Substitutions in a nanobody against a DUF2185 protein

The target is a DUF2185 domain-containing protein from Mesorhizobium.

Target sequence: MDEWKFKDPKNLAVISTRKIFSGGGWIAYASHDADDESWQFYGDEAEIDHDDLILVGLFEVVELDETVAQLADLPLGWHARRDTKNSPWRRSKKPPQPPEMELS

Starting nanobody: QWQLVESGGGLVQAGGSLRLSCTASGFTFPIKVRGWYRQTAGNEREWVALIFASGILFYADSVKGRFTISRDNAKNTVYLQMNSLKPEDTAVYYCTAAKGTNVFDQDALYWGQGTPVTVSS

This is the structural model for those sequences.
Amino acid sequence: MDEWKFKDPKNLAVISTRKIFSGGGWIAYASHDADDESWQFYGDEAEIDHDDLILVGLFEVVELDETVAQLADLPLGWHARRDTKNSPWRRSKKPPQPPEMELS
Amino acid sequence: QWQLVESGGGLVQAGGSLRLSCTASGFTFPIKVRGWYRQTAGNEREWVALIFASGILFYADSVKGRFTISRDNAKNTVYLQMNSLKPEDTAVYYCTAAKGTNVFDQDALYWGQGTPVTVSS
């Protein structure tokens, strides 16, 4: 609808994947990162292919999957996962993680 | 006072190469994203290559495979290696820095003075 739920601007550059946006994938994971105050959105893949990463506006993610708006109040340093496209989001605080978990 | 000092532009024939450099100094905050934008005649500035503090790299489709962004943290310098240059790469290239990932909001960026690059056919 017209009401923007996030504190972040609509055009905030966020990280996602080509598979989600053009390859038939779906969003299984969202992270609200404390270090840069931005977001990452990934599928259900066990490992992230660096060549599959894209920059998109936060608005584009919400247009792709409106359930992302449910995470608008996810605190900095938290992430959310779900088992299927239709499952509820499960939120938790991120533990400290080595950077290599994010890159292949 | 912060500075972004660019160098390395100029005139080159199509198929040639150039390497741009940008040294940052005087910033009172951690820079989250460094990068290069360009402005071709009659167009708005567009991002070309970005390097996040995490090491993640992004390239515009028009330059992917031809341009390489890299950094030397000891010198606080980022580089843009431009290979296989085409006349359509002719532009003013701007070094940029961002406190956050608001790279699509150009008013939120810190801009160098710009370095002209001309690629002759």
């Amino acid at each position: 609808m017209d009401e923007w739920k996030f504190k972040d601007p609509k055009n905030l550059a966020v990280i996602s994947t080509r598979k989600i946006f053009s390859g038939g994938g779906w969003i299984a994971y969202a992270s609200h990162d404390a270090d840069d105050e931005s977001w990452q959105f990934y599928g259900d893949e066990a490992e992230i292919d660096h060549d599959d990463l894209i920059l998109v506006g936060l608005f584009e993610v919400v247009e792709l999957d409106e359930t992302v708006a449910q995470l608008a109040d996810l605190p900095l340093g938290w992430h959310a996962r779900r088992d299927t496209k239709n499952s509820p989001w499960r939120r938790s605080k991120k533990p400290p993680q080595p950077p290599e978990m994010e890159l292949s | 006072q912060w500075q972004l000092v660019e160098s390395g532009g100029g005139l080159v024939q199509a198929g040639g190469s150039l390497r741009l450099s940008c040294t940052a100094s005087g910033f009172t905050f951690p820079i989250k994203v460094r990068g290069w934008y360009r402005q071709t005649a009659g167009n708005e500035r567009e991002w070309v290559a970005l390097i996040f503090a995490s090491g993640i790299l992004f390239y515009a489709d028009s330059v992917k495979g031809r341009f390489t962004i890299s950094r030397d943290n000891a010198k606080n310098t980022v580089y843009l290696q431009m290979n296989s240059l085409k006349p359509e790469d002719t532009a003013v290239y701007y070094c940029t820095a961002a406190k956050g990932t608001n790279v699509f909001d150009q008013d939120a960026l810190y801009w160098g003075q710009g370095t002209p690059v001309t690629v002759s056919s």

Every structure and binding effect described here is predicted by computation, not measured.

1. What does p.Leu57Tyr/p.Phe58Leu/p.Gly100Arg do to the starting nanobody? In CDR2, Leu57 grazes target His50 and Phe58 rests on target Ile15, Leu53, Ile54 and Leu55, while Gly100 in CDR3 has no lasting partner. The predicted effect is positive, and this becomes the running best. Tyr57 lies against His50 and forms a backbone hydrogen bond to it, Leu58 covers the same hydrophobic patch, and Arg100 makes a salt bridge with target Asp8. Binder Lys32 also gains a salt bridge with target Glu37. Any of the three substitutions could contribute.

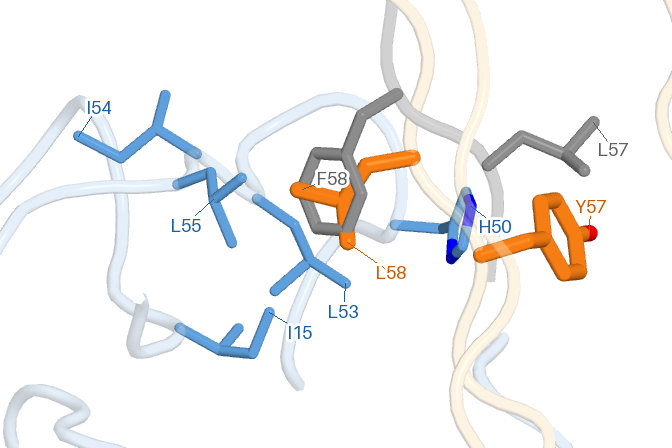
The p.Leu57Tyr/p.Phe58Leu substitutions, with old side chains gray, new ones orange, and target Ile15, His50 and Leu53 to Leu55 blue. Only one of the repeated predictions is pictured each time, with dashes for its possible hydrogen bonds; only those that persist from model to model count as bonds in the text.

2. What happens when p.Tyr57Ala removes the ring lying against target His50? The substitution is computed to be unfavorable and is dropped. Ala57 loses both the packing and the hydrogen bond, suggesting that the side chain helps hold the backbone in place.

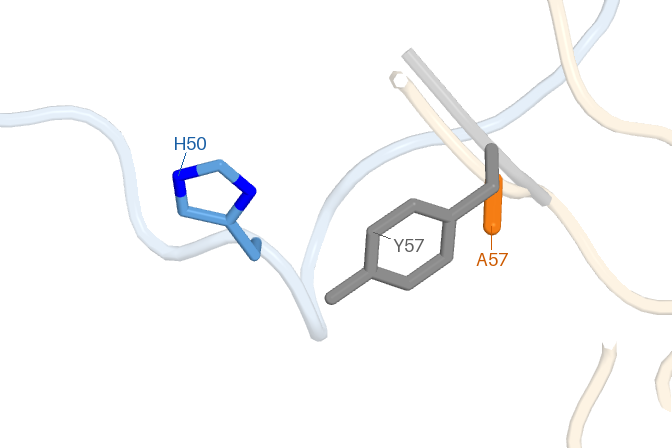
The p.Tyr57Ala substitution beside target His50.

3. How does p.Pro30Lys/p.Lys99Asp/p.Asp107Gly fare, given that none of these CDR1 and CDR3 residues steadily touches the target? It is computed to be favorable, and all three substitutions join the running best. Lys30 hydrogen-bonds to the backbone of target Asp35, and binder Ser54 gains a hydrogen bond to target Asp36. Lysine plausibly suits this acidic loop, although Asp99 and Gly107, still out of contact, could act indirectly.

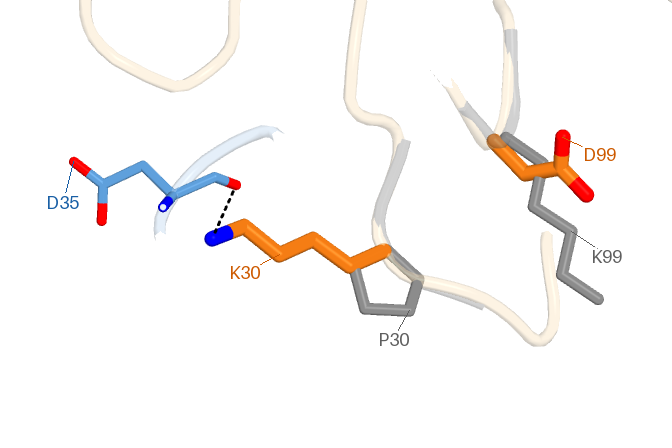
The p.Pro30Lys/p.Lys99Asp substitutions with target Asp35.

4. What follows from p.Tyr57Leu/p.Arg100Gly/p.Asp105Asn, which replaces the partners of target His50 and Asp8, plus a CDR3 residue brushing target Asn11? The predicted effect is strongly negative, so the running best stands. Leu57 only skims target Leu53, Gly100 offers no salt bridge, and Asn105 still brushes Asn11. Binder Thr101 also loses a hydrogen bond to target Ala13. These losses probably add up.

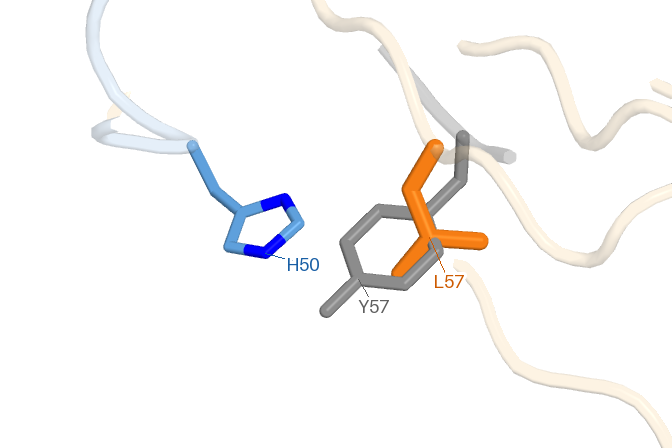
The p.Tyr57Leu substitution near target His50.

5. And what of p.Tyr57Ile/p.Leu58Phe/p.Arg100Gly, at the positions meeting the target's His50, hydrophobic patch and Asp8? The predicted effect is about neutral, and the set is not kept. The Asp8 salt bridge disappears, but Phe58 covers the patch and Ile57 retains the backbone hydrogen bond to His50. That bond may matter more than the aromatic ring, and Arg100 appears dispensable in this combination.

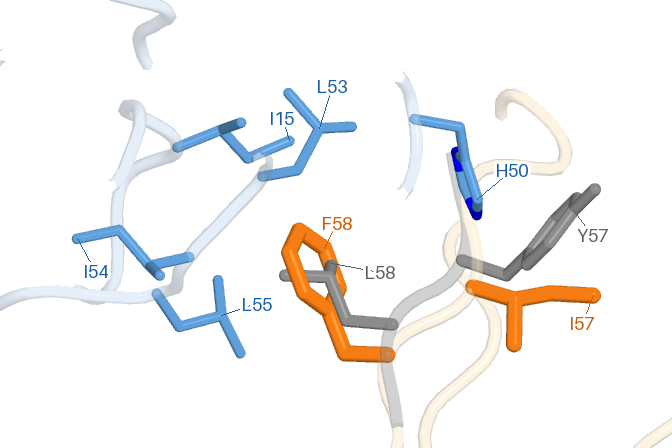
The p.Tyr57Ile/p.Leu58Phe substitutions with target Ile15, His50 and Leu53 to Leu55.

6. Where does p.Leu58Val/p.Thr101Leu/p.Val103Leu lead? Binder Leu58 sits on the hydrophobic patch, while in CDR3 Thr101 hydrogen-bonds to target Ala13 and Ser38, and Val103 grazes target Ala13 and Leu55. Computed binding is essentially unchanged, and the running best stays. Val58 still reaches the patch, and binder Leu103 settles against Ala13. Leu101 keeps only the backbone-to-backbone hydrogen bond with Ala13 but rests on target Leu12 and Ser38, so new packing may offset lost polar contacts.

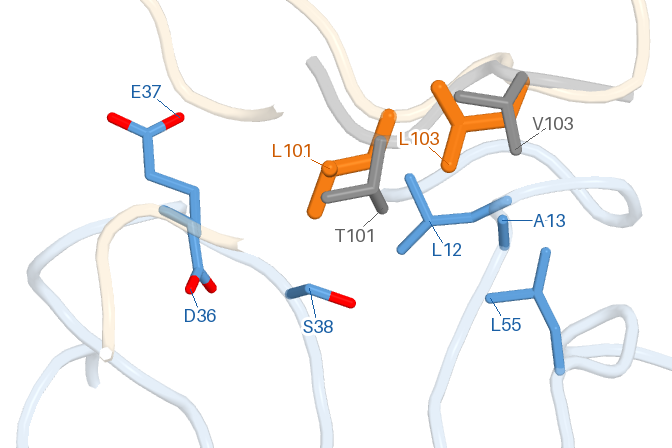
The p.Thr101Leu/p.Val103Leu substitutions among target Leu12, Ala13, Asp36 to Ser38 and Leu55.

7. How does the design respond when p.Tyr57Leu/p.Leu58Val/p.Arg100Gly alters the residues facing the target's His50, hydrophobic patch and Asp8? The combination is computed to be unfavorable and is set aside. The His50 and Asp8 contacts vanish, and Val58 now only skims the patch. Valine's shorter reach may suffice only while neighboring residues hold CDR2 close.

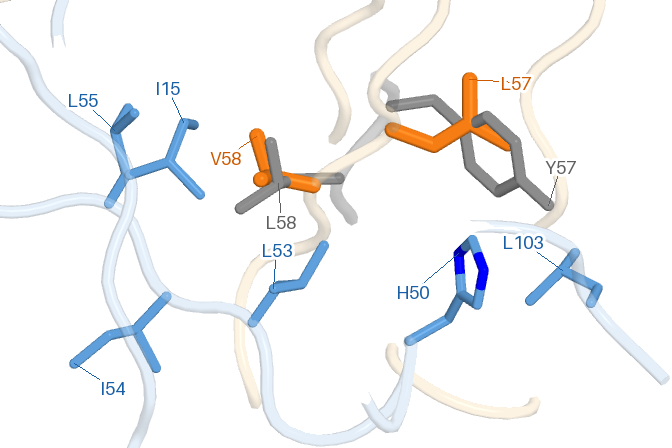
The p.Tyr57Leu/p.Leu58Val substitutions with target Ile15, His50, Leu53 to Leu55 and Leu103.

8. What does p.Tyr57Leu do alone, replacing just the partner of target His50? Its predicted effect is negative, and tyrosine stays. Leu57 leaves His50 and makes only glancing contact with target Leu53. Hydrophobicity alone seems insufficient here, since leucine, like alanine, fails to preserve the backbone hydrogen bond.

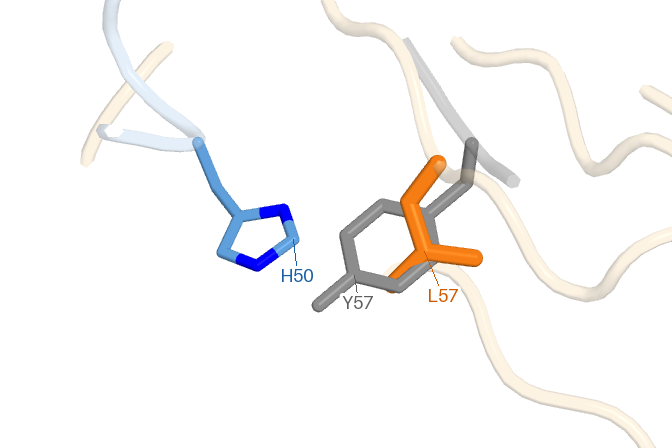
The single p.Tyr57Leu substitution with target His50.

9. What if p.Phe52Arg/p.Tyr57Ser/p.Leu58Thr makes CDR2 more polar, where Phe52 covers target Ile15 and Leu55, Tyr57 meets target His50, and Leu58 lies on the hydrophobic patch? This is computed to be highly unfavorable and is discarded. No reliable bound arrangement emerges, so new contacts cannot be read. Burying charged or polar groups against a nonpolar surface is a likely cost.

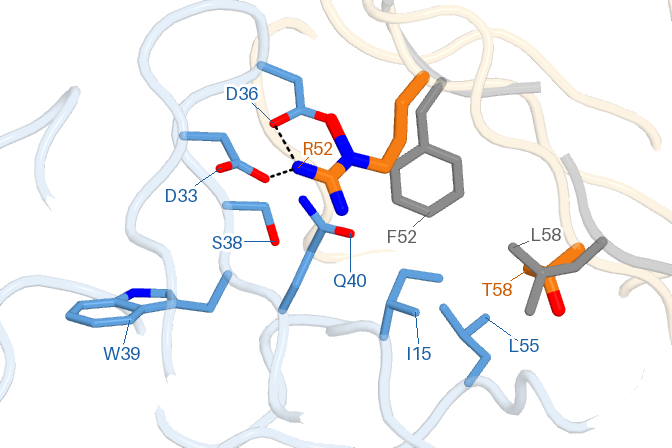
The p.Phe52Arg/p.Leu58Thr substitutions with target residues including Ile15, Asp36, Gln40 and Leu55.

10. What comes of p.Ala98Gly, which trims a CDR3 residue with no stable target contact? The predicted effect is positive, and Gly98 enters the running best. It has no steady partner either, but binder Lys30 gains a salt bridge with target Asp35, binder Ala53 leans on that aspartate, and binder Ser54 adds a backbone hydrogen bond to target Asp36. Removing the methyl group may let the binder's loops settle differently.

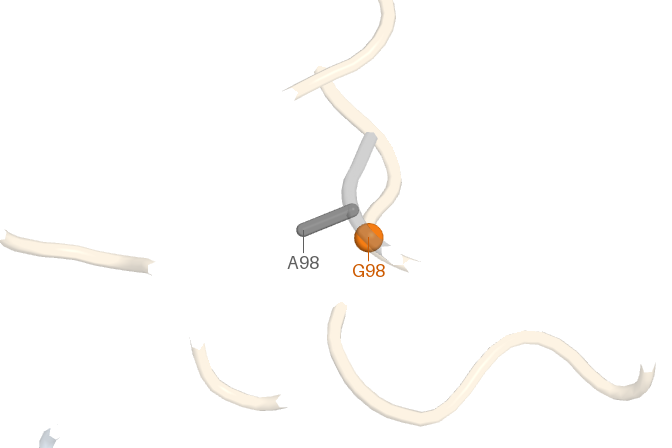
The p.Ala98Gly substitution, with no target residue near enough to draw.

11. How does p.Lys32Arg/p.Tyr57Leu/p.Leu58Phe compare, when Lys32 in CDR1 lies against target Asp36 and Glu37, and the other two meet the target's His50 and hydrophobic patch? A large negative effect is predicted, leaving the running best in place. Arg32 forms a salt bridge with Glu37 and Phe58 holds the patch, but Leu57 disengages and binder Ser54 loses its backbone bond to Asp36. Given trial 8, Leu57 is a likely contributor.

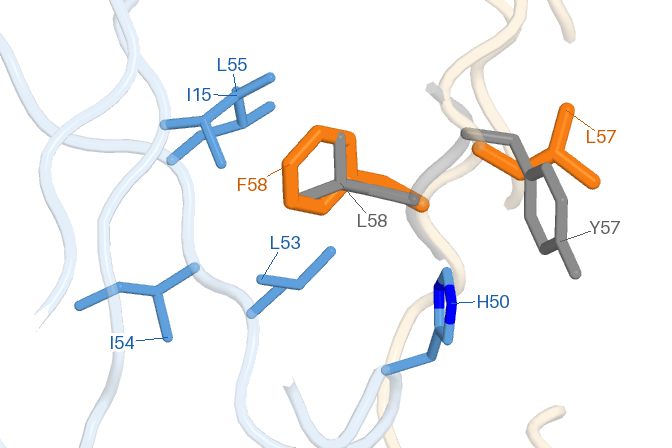
The p.Tyr57Leu/p.Leu58Phe substitutions with target Ile15, His50 and Leu53 to Leu55.

12. What do the larger side chains of p.Arg34Trp/p.Ser54Arg/p.Thr101Tyr bring? Arg34 in CDR1 has no regular target partner, whereas Ser54 hydrogen-bonds to target Asp36, and Thr101 to target Ala13 and Ser38. The set is computed to be very unfavorable and is not adopted. The complex cannot be modelled with confidence. Crowding at the two contact sites is plausible, as is disturbance of the nanobody itself by Trp34.

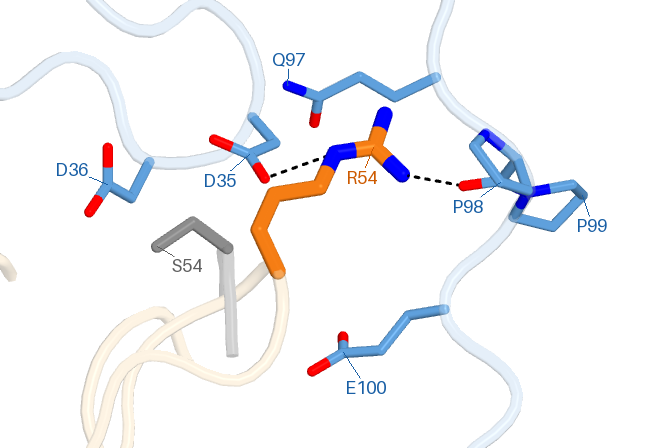
The p.Ser54Arg substitution with target Asp35, Asp36 and Gln97 to Glu100.

13. What results when p.Lys32Arg/p.Arg100Gly/p.Gln106Lys rearranges positive charge? Lys32 touches target Asp36 and Glu37, Arg100 pairs with target Asp8, and Gln106 in CDR3 has no steady contact. The predicted effect is sharply negative, and the running best holds. Without a dependable pose, contacts cannot explain it. Arg32 appears in trial 11 too, but neither trial isolates it.

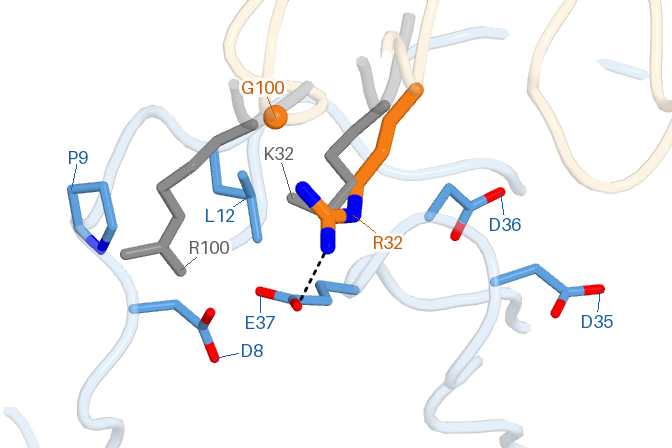
The p.Lys32Arg/p.Arg100Gly substitutions with target Asp8, Pro9, Leu12 and Asp35 to Glu37.

14. What does p.Ser54Asn change, at a CDR2 residue that hydrogen-bonds to target Asp36 through both backbone and side chain? It is computed to be strongly unfavorable, so serine remains. Asn54 touches Asp36 and keeps a hydrogen bond, but the backbone bond goes, as does the salt bridge between binder Lys30 and target Asp35. The larger amide probably disturbs a close fit against the acidic loop.

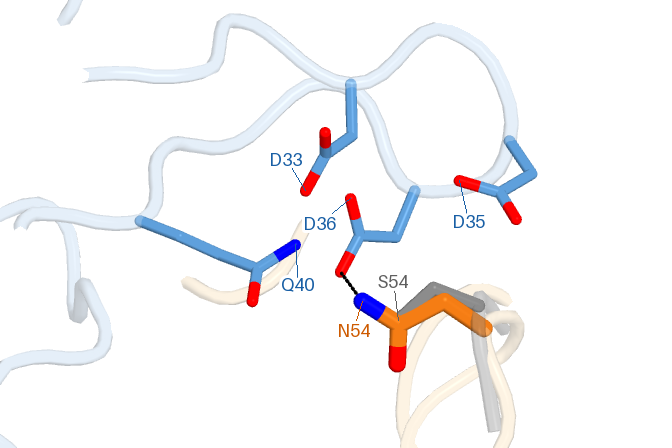
The p.Ser54Asn substitution with target Asp33, Asp35, Asp36 and Gln40.

15. With Gly98 now in the binder, how does p.Tyr57Leu play out at the contact with target His50? The predicted effect is negative and large, and tyrosine is retained. Leu57 again just grazes target Leu53, and binder Ser54 loses its backbone bond to target Asp36. That bond arrives with Gly98, so its loss may explain a greater cost than in trial 8.

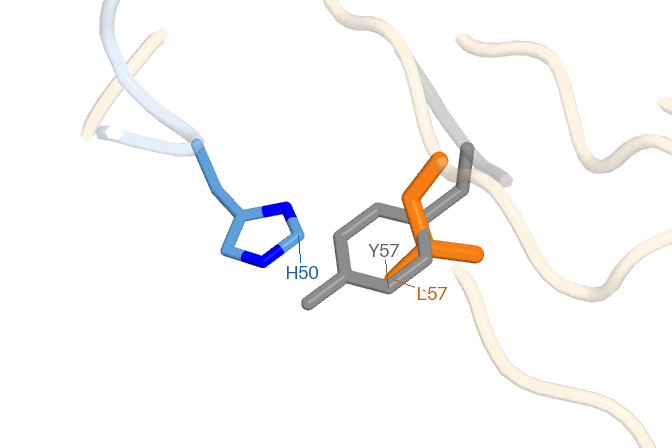
The p.Tyr57Leu substitution alongside target His50.

16. What happens when p.Lys32Glu reverses the charge lying against target Asp36 and Glu37? The substitution is computed to be highly unfavorable and is rejected. No trustworthy pose is found, but repulsion between Glu32 and the target's acidic loop is the likely reason.

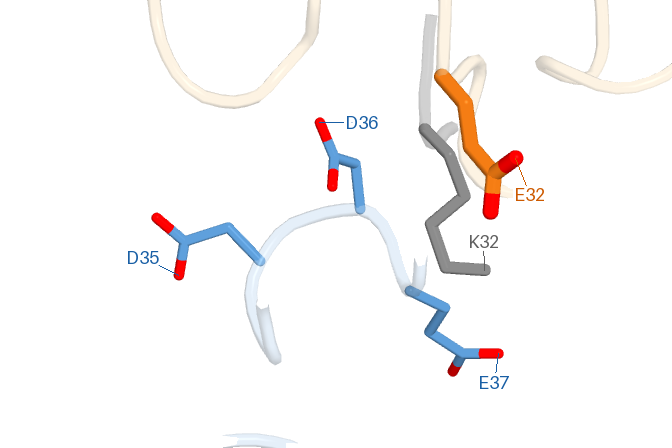
The p.Lys32Glu substitution with target Asp35, Asp36 and Glu37.

The best design overall comes from trial 10 and is predicted to bind far better than the start, with a confidently modelled interface. It carries p.Pro30Lys/p.Leu57Tyr/p.Phe58Leu/p.Ala98Gly/p.Lys99Asp/p.Gly100Arg/p.Asp107Gly.

Final nanobody: QWQLVESGGGLVQAGGSLRLSCTASGFTFKIKVRGWYRQTAGNEREWVALIFASGIYLYADSVKGRFTISRDNAKNTVYLQMNSLKPEDTAVYYCTAGDRTNVFDQGALYWGQGTPVTVSS

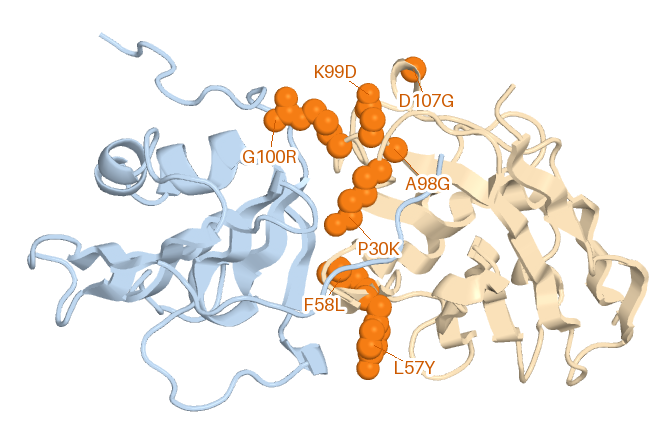
The final complex, with the target pale blue, the binder pale orange and side chains that differ from the start as orange spheres.

What, then, does this target want from a binder? Against its acidic loop, Asp35 to Glu37, the predictions favor lysine at binder position 32, probably another at 30, and a small hydrogen-bonding serine at 54, with Gly98 apparently helping indirectly. Over its hydrophobic surface around Ile15 and Leu55, they favor nonpolar binder residues: Phe52, Phe104, and leucine or phenylalanine at 58. Binder position 57 does best with a side chain that preserves the backbone bond to target His50, with tyrosine the best supported. Thr101 and Arg100 supply further polar contacts from CDR3, though each is replaceable in some combination.

The predictions disfavor glutamate at binder position 32, asparagine at 54, and leucine or alanine at 57. On the weaker evidence of combined substitutions, they also argue against polar residues at 52 and 58 and very bulky ones at 54 and 101.